# Designing a minibinder for a DUF1259 protein

The target is a DUF1259 domain-containing protein from Bacillaceae, and the sequence used here may be just one domain of it. Its binding site combines an exposed strand, the neighboring loops and the face of a helix.

Target sequence: MPRDIEVAVQGRPFKSETDMEIHFEAFHEDGTALNHAEIVLLPDEIPAFTLALGKNDIPISALHNHWLSAEPPIKYLHVQTVEKPESFAKRLAEALKVLRT

The binder is an 84-residue miniprotein.

Starting binder: GNTITWVPLLGYVFVIVRNERGRVKKPKAYKPEDVDDDVYDEVRRWAGTDEPADDVPTDERRGWRLLEVSADPDANRVTIRLRR

Predicted complex (target, then binder):
């Protein structure tokens, strides 16, 4: 159901692009894929989450804004690996434990 | 033949089928408690393979809700969207 984070952009409630998006793509015959996740974070979640990613050996590929006018100023963190999707999903889920749900 | 990959993630199990050329088919998502012998048979029929899978990998539920699971065979890509 509803997420805890309420975002406004230019004074309007904003529900777009506040979910986590995961891709598995460019599958090889050996079962590996190019795996990508975009995780939406509050600024105060970044230190703990980046530490958790490091503990799980998940490299960060990008960290940026989409919306300069967002309140709160949510950030978009991207991770990207080449490995079996099930391995990526397991390690990502472990790192995600530090985020409030 | 086709290949089945079981991907447990945040209280769901995603079933990804790839054909003989490695291209993805439409994925399916299950909650672990919903996977039984009928689901195993359905997955094998749907995948067109006789892969053995008596145990479904599981992951702990963490309050994430599934919004979408889809495939783009031309891009060889599976997309999953979740919201906390």
């Amino acid at each position: 159901m509803p997420r805890d984070i309420e975002v406004a952009v230019q004074g309007r409630p904003f529900k777009s692009e506040t979910d986590m998006e995961i891709h598995f793509e460019a599958f090889h015959e050996d079962g590996t894929a190019l795996n990508h996740a975009e995780i939406v974070l509050l600024p105060d979640e970044i230190p703990a989450f980046t530490l958790a990613l490091g503990k799980n050996d998940i490299p960060i590929s990008a960290l940026h804004n989409h919306w300069l006018s967002a309140e709160p100023p949510i950030k978009y963190l991207h991770v990207q690996t080449v490995e079996k999707p099930e391995s990526f999903a397991k390690r990502l889920a472990e790192a995600l434990k530090v985020l409030r749900t | 033949g086709n290949t089945i990959t079981w991907v447990p993630l945040l209280g769901y199990v995603f079933v990804i089928v790839r054909n003989e050329r490695g291209r993805v088919k439409k994925p399916k998502a299950y909650k672990p408690e919903d996977v039984d012998d009928d689901v195993y048979d359905e997955v094998r029929r749907w995948a067109g393979t006789d892969e053995p899978a008596d145990d479904v990998p599981t992951d702990e539920r963490r309050g994430w809700r599934l919004l979408e699971v889809s495939a783009d065979p031309d891009a060889n890509r599976v997309t999953i969207r979740l919201r906390r």

All structures and outcomes here come from evaluating computer-modelled interfaces, with nothing measured.

At the start, the binder's fifth strand pairs with the target's strand, with binder N76, V78, I80 and L82 making backbone hydrogen bonds to target A26, F24, I22 and M20, respectively. Binder V7, L9 and L10 rest against the target's helix. Each round applies one or more replacements to the running best and is compared with it.

## Round 1

What happens with R to Q at position 65, N to I at position 76 and L to E at position 82?

Prediction: The variant ranks far worse, and the starting design stays. The binder shifts on the target: I76 makes its backbone bond with target F24 instead of A26, while E82 leaves target M20 for P2 and R3. Q65, in the fourth strand, loses a faint contact with target R3. Disturbing both ends of the paired strand probably upsets its alignment, though no single replacement can be blamed.

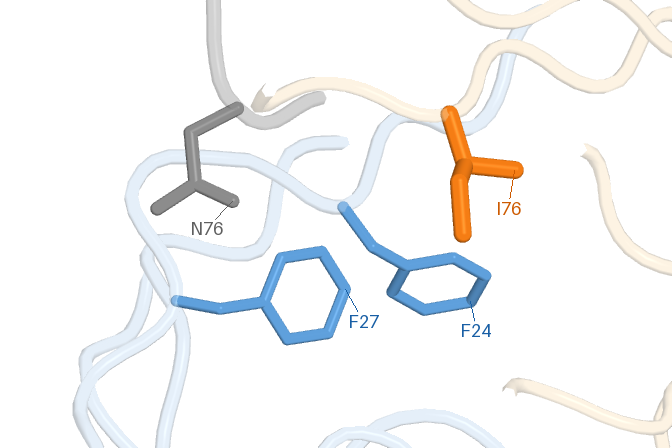
N to I at position 76 near target F24 and F27, with the old binder overlaid on the new pose; in close-ups the old side chain is gray, the new one orange and target residues blue. Throughout, dashed lines are the polar contacts of just the one model drawn; a bond that most other predictions lack is treated as absent in the text.

## Round 2

How does the binder fare with I to N at position 16, R to K at position 77 and R to Q at position 81?

Prediction: It ranks much lower and is set aside. Binder I16, in the second strand, lies against target F24, which the polar asparagine only grazes. On the pairing strand, Q81 loses arginine's salt bridge to target D19, while K77 gains one to target E25. The lost hydrophobic cover and charge pairing may together outweigh that gain.

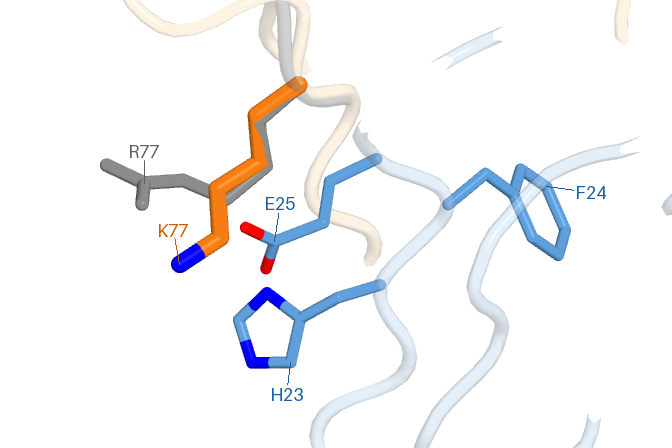
R to K at position 77, with target H23, F24 and E25.

## Round 3

What does L to V at position 67 do?

Prediction: The ranking is about the same, so leucine stays. From the binder's fourth strand, L67 touches target D19, and the shorter valine hardly reaches it. A hydrocarbon side chain beside a charged carboxylate probably contributes little to begin with.

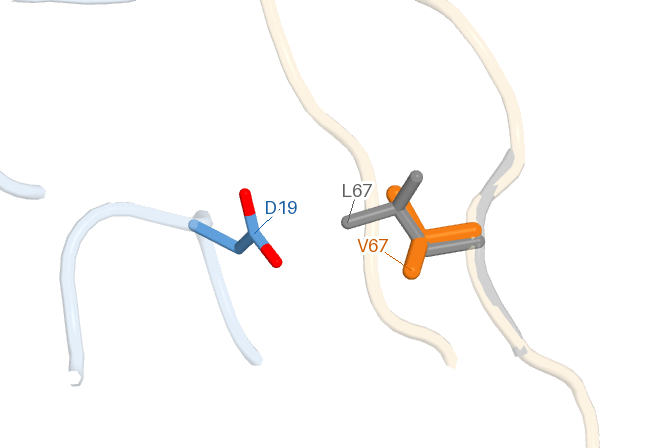
L to V at position 67, with target D19.

## Round 4

What about V to A at position 69?

Prediction: The variant ranks level with the running best and is not kept. Neither side chain at this fourth-strand position has a lasting contact with the target, which fits the lack of effect.

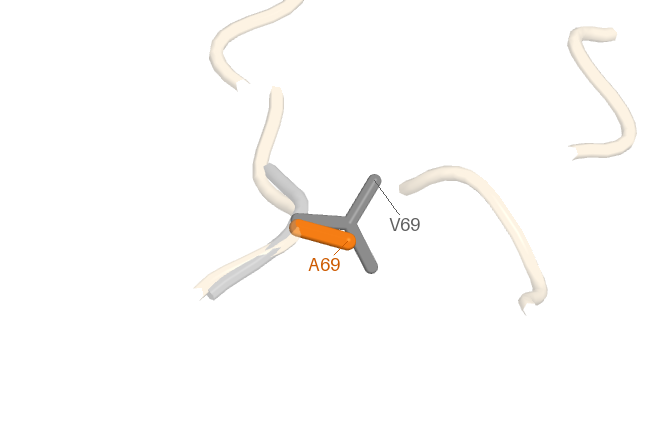
V to A at position 69, with no target residue near enough to draw.

## Round 5

What follows from I to V at position 4, P to V at position 27 and N to D at position 76?

Prediction: This design ranks higher and becomes the running best, with all three replacements carried forward. Binder positions 4 and 27, in the first and third strands, stay clear of the target. D76, close to asparagine in shape, keeps the backbone pairing with target A26 and the hydrogen bond to the backbone of target F27. Binder V78 loses its contact with F27.

The contacts do not explain the gain. Valine suits a strand better than proline does, so the binder's own fold may benefit, but the three effects cannot be separated.

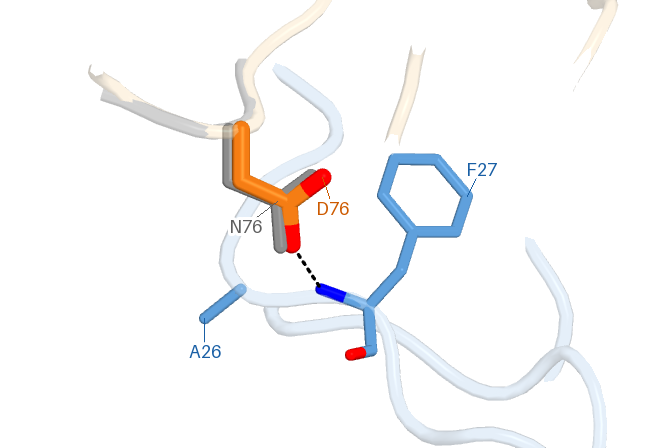
N to D at position 76, with target A26 and F27.

## Round 6

How does V to E at position 78 turn out?

Prediction: The binder is predicted to bind far more weakly, and valine stays. Both residues make the backbone bond to target F24 and lie against its ring, and glutamate also reaches target F27. The likely problem is chemical: a carboxylate pressed between aromatic rings gives up water without finding a charged partner.

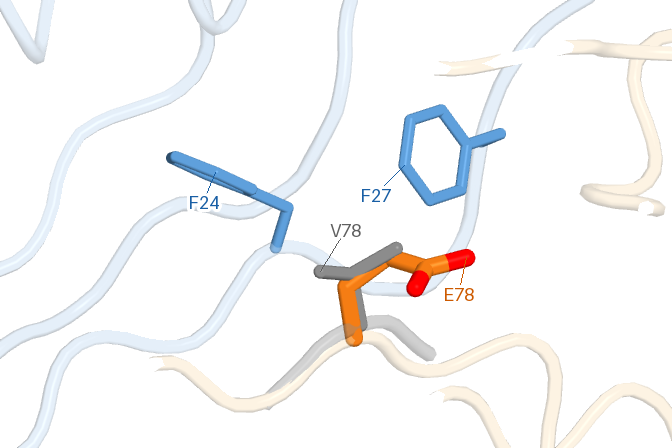
V to E at position 78, with target F24 and F27.

## Round 7

What comes of R to M at position 18, G to A at position 22 and L to M at position 82?

Prediction: The variant ranks far lower and is dropped. In the running best, binder R18 in the second strand leans on target F27, loop residue G22 brushes the same ring, and L82 pairs with target M20. The variant cannot be placed reliably on the target, so there are no new contacts to identify a cause.

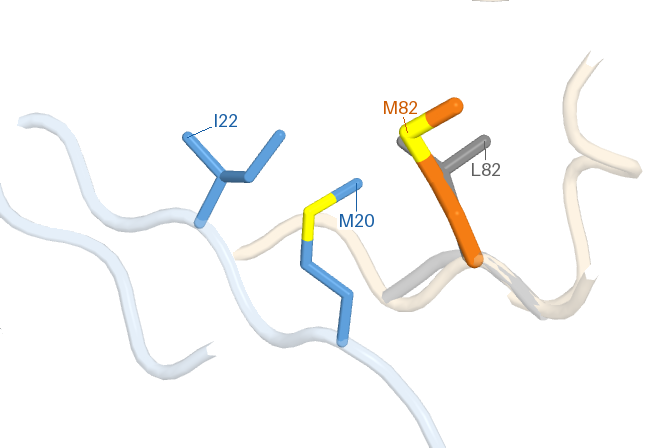
L to M at position 82, with target M20 and I22.

## Round 8

What is the effect of P to E at position 32?

Prediction: The design ranks better, and E32 joins the running best. This binder loop position has no persistent target contact before or after. Elsewhere, binder R84 now touches target M1, and binder R65 lies against target R3 despite their like charges. Any benefit is presumably indirect, perhaps through the binder's loop shape or overall charge.

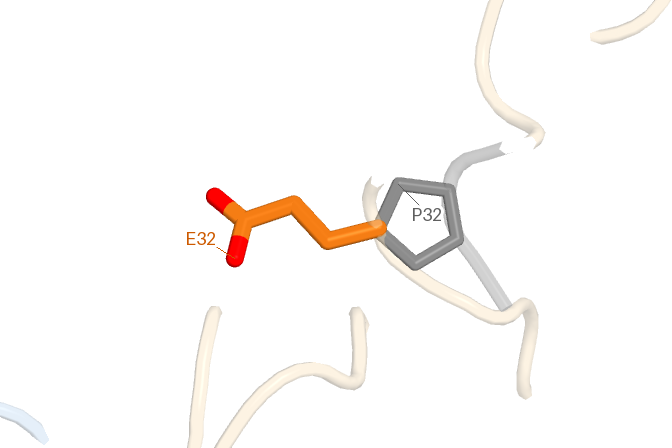
P to E at position 32, with no target residue within drawing range.

## Round 9

What happens with L to P at position 67, R to A at position 81 and L to P at position 82?

Prediction: The result ranks far worse and is discarded. Beforehand, binder L67, R81 and L82 touch target D19, E21 and M20, respectively; afterward, no dependable arrangement of the complex emerges. Proline lacks the backbone hydrogen used in strand pairing, so two of them could disrupt both the binder's sheet and its link to M20. Their share of the loss is not isolated.

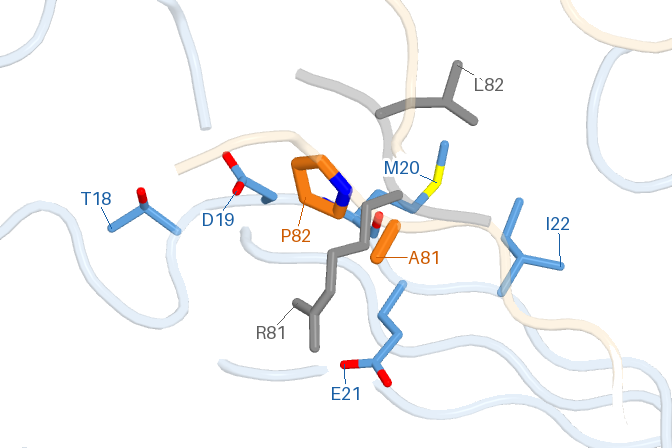
L to P at position 82 and R to A at position 81, with the variant overlaid on the earlier design's pose beside target T18 through I22.

## Round 10

How does R to K at position 65 compare?

Prediction: The ranking barely moves, and arginine stays. Lysine makes only slight contact with target R3, easing the close approach of two positive charges, and binder E60 forms a salt bridge with R3. Binder D76, however, no longer rests against target A26. These changes may offset one another or simply matter little.

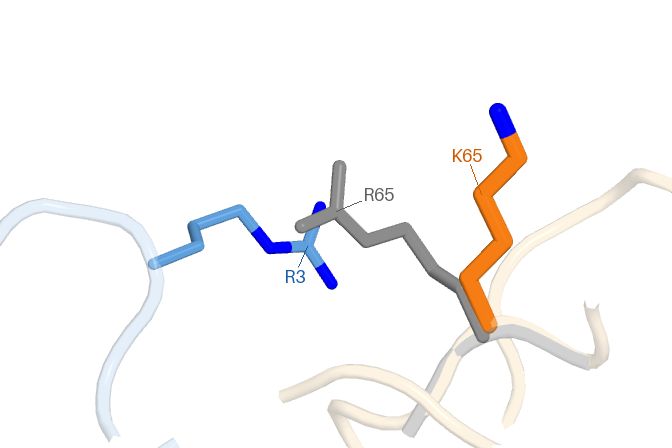
R to K at position 65, with target R3.

## Round 11

What about T to S at position 49, D to N at position 54 and G to P at position 63?

Prediction: The variant ranks much like the running best and is not adopted. All three are binder loop positions, and 49 and 54 remain off the interface. Proline at 63 trades glycine's backbone hydrogen bond to target R3 for contact with target T101, suggesting that this particular bond is dispensable.

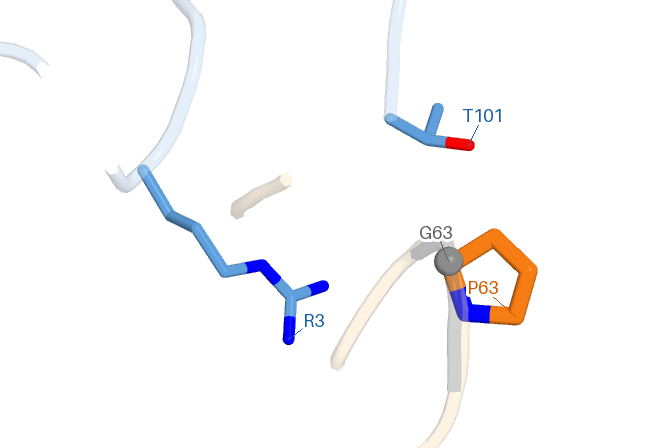
G to P at position 63, with target R3 and T101.

## Round 12

What results from R to S at position 18, E to D at position 60 and D to E at position 76?

Prediction: The design ranks lower, leaving the running best unchanged. The longer E76 loses aspartate's hydrogen bonds to target A26 and F27 and only skims E25 and A26. In a binder loop, D60 loses the backbone bond that E60 makes to target R3. S18 still touches target F27, as binder T5, I16 and G22 now do too. Those additions apparently fail to make up for the lost bonds.

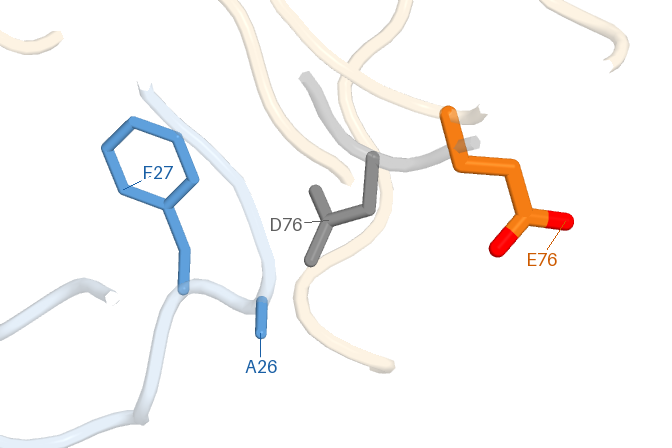
D to E at position 76, with target A26 and F27.

## Round 13

What does E to L at position 60 do?

Prediction: It ranks worse, so glutamate stays. The backbone bond from binder position 60 to target R3 disappears, along with the contacts of binder R65 with R3 and binder R84 with target M1. Leucine has the same backbone groups, so the side chain probably matters by positioning the loop near the target's N terminus.

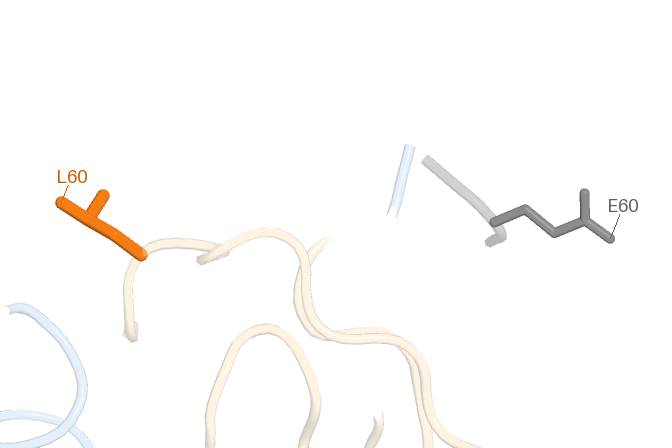
E to L at position 60, with the old binder overlaid on the new pose and no target residue close enough to draw.

## Round 14

How does the binder fare with L to F at position 9, R to L at position 62 and R to K at position 83?

Prediction: Its rank is essentially unchanged, and none of these is kept. In the first strand, binder L9 touches target A89, whereas F9 also reaches M20, I22, L92, A93 and L96. Loop residue L62 loses the backbone bond to target R3. On the pairing strand, K83 gives up a salt bridge with target D19 and hydrogen-bonds to target T18. The hydrophobic patch seems to have room for a ring, though any benefit may be masked by the other replacements.

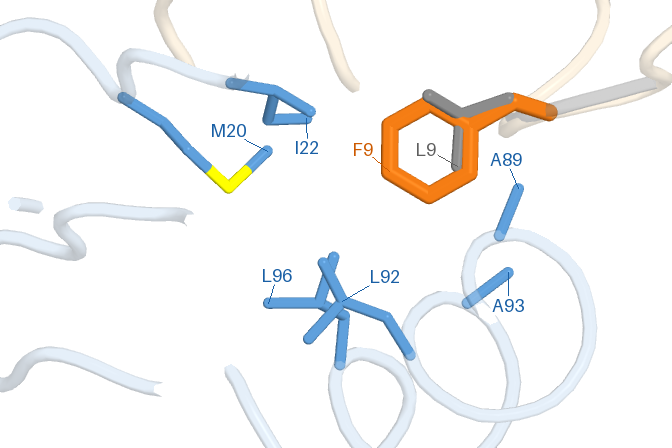
L to F at position 9, with target M20, I22, A89, L92, A93 and L96.

## Round 15

What happens with L to K at position 9?

Prediction: Much weaker binding is predicted, and leucine stays. Lysine keeps the contact with target A89 and adds I22, but it brings a charge into a hydrophobic patch. The cost of burying that charge probably explains the loss. Farther away, binder R65 and D76 also lose contacts with target R3 and A26, respectively.

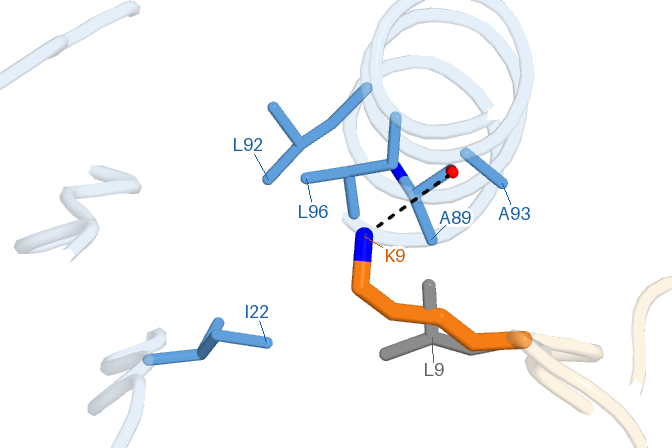
L to K at position 9, with target I22, A89, L92, A93 and L96.

## Round 16

What comes of L to G at position 9, R to K at position 61 and R to K at position 77?

Prediction: The variant ranks lower and is not carried forward. Glycine removes the binder's contact with target A89, while loop residue K61 just brushes target K97. K77 keeps its contacts with target H23 and E25 and again forms a salt bridge with E25. Leaving the hydrophobic patch unfilled is a plausible cause, although it is not tested alone.

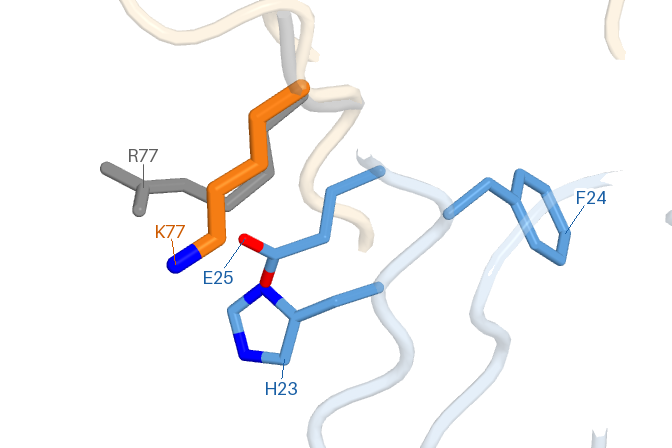
R to K at position 77, with target H23, F24 and E25.

## What this target wants from a binder

The best design overall comes from round 8 and ranks far better than the start, with a confidently modelled interface. It carries I to V at position 4, P to V at position 27, P to E at position 32 and N to D at position 76.

Final binder: GNTVTWVPLLGYVFVIVRNERGRVKKVKAYKEEDVDDDVYDEVRRWAGTDEPADDVPTDERRGWRLLEVSADPDADRVTIRLRR

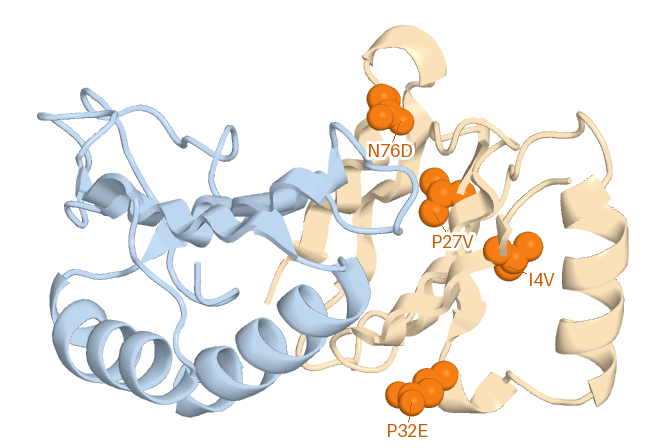
The final complex, with the target pale blue, the binder pale orange and side chains that differ from the start as orange spheres.

The predictions favor an intact strand pairing between binder positions 76 to 82 and target M20 to A26. Short, polar aspartate or asparagine fits position 76, and L82 holds the other end. Every variant that replaces L82 ranks far worse, though always with other replacements present.

They also favor hydrophobic side chains around target F24, supplied by binder V7, I16, V78 and I80, and against the helix, supplied by L9 and L10. Phenylalanine appears to be tolerated at position 9. At the edges, the favored design keeps E60 near target R3, with R83 and R84 forming salt bridges to target D19 and E45. Positions 65, 67 and 69 accept the modest changes tried, and position 32 favors glutamate over proline without touching the target.

The clearest things to avoid are lysine at position 9 and glutamate at position 78, each of which puts a charge against a nonpolar surface. The predictions also disfavor leucine at position 60 and, less directly, prolines in the binder's fourth and fifth strands. Extra contacts alone do not improve the ranking; the side chain's chemistry needs to suit the surface it meets.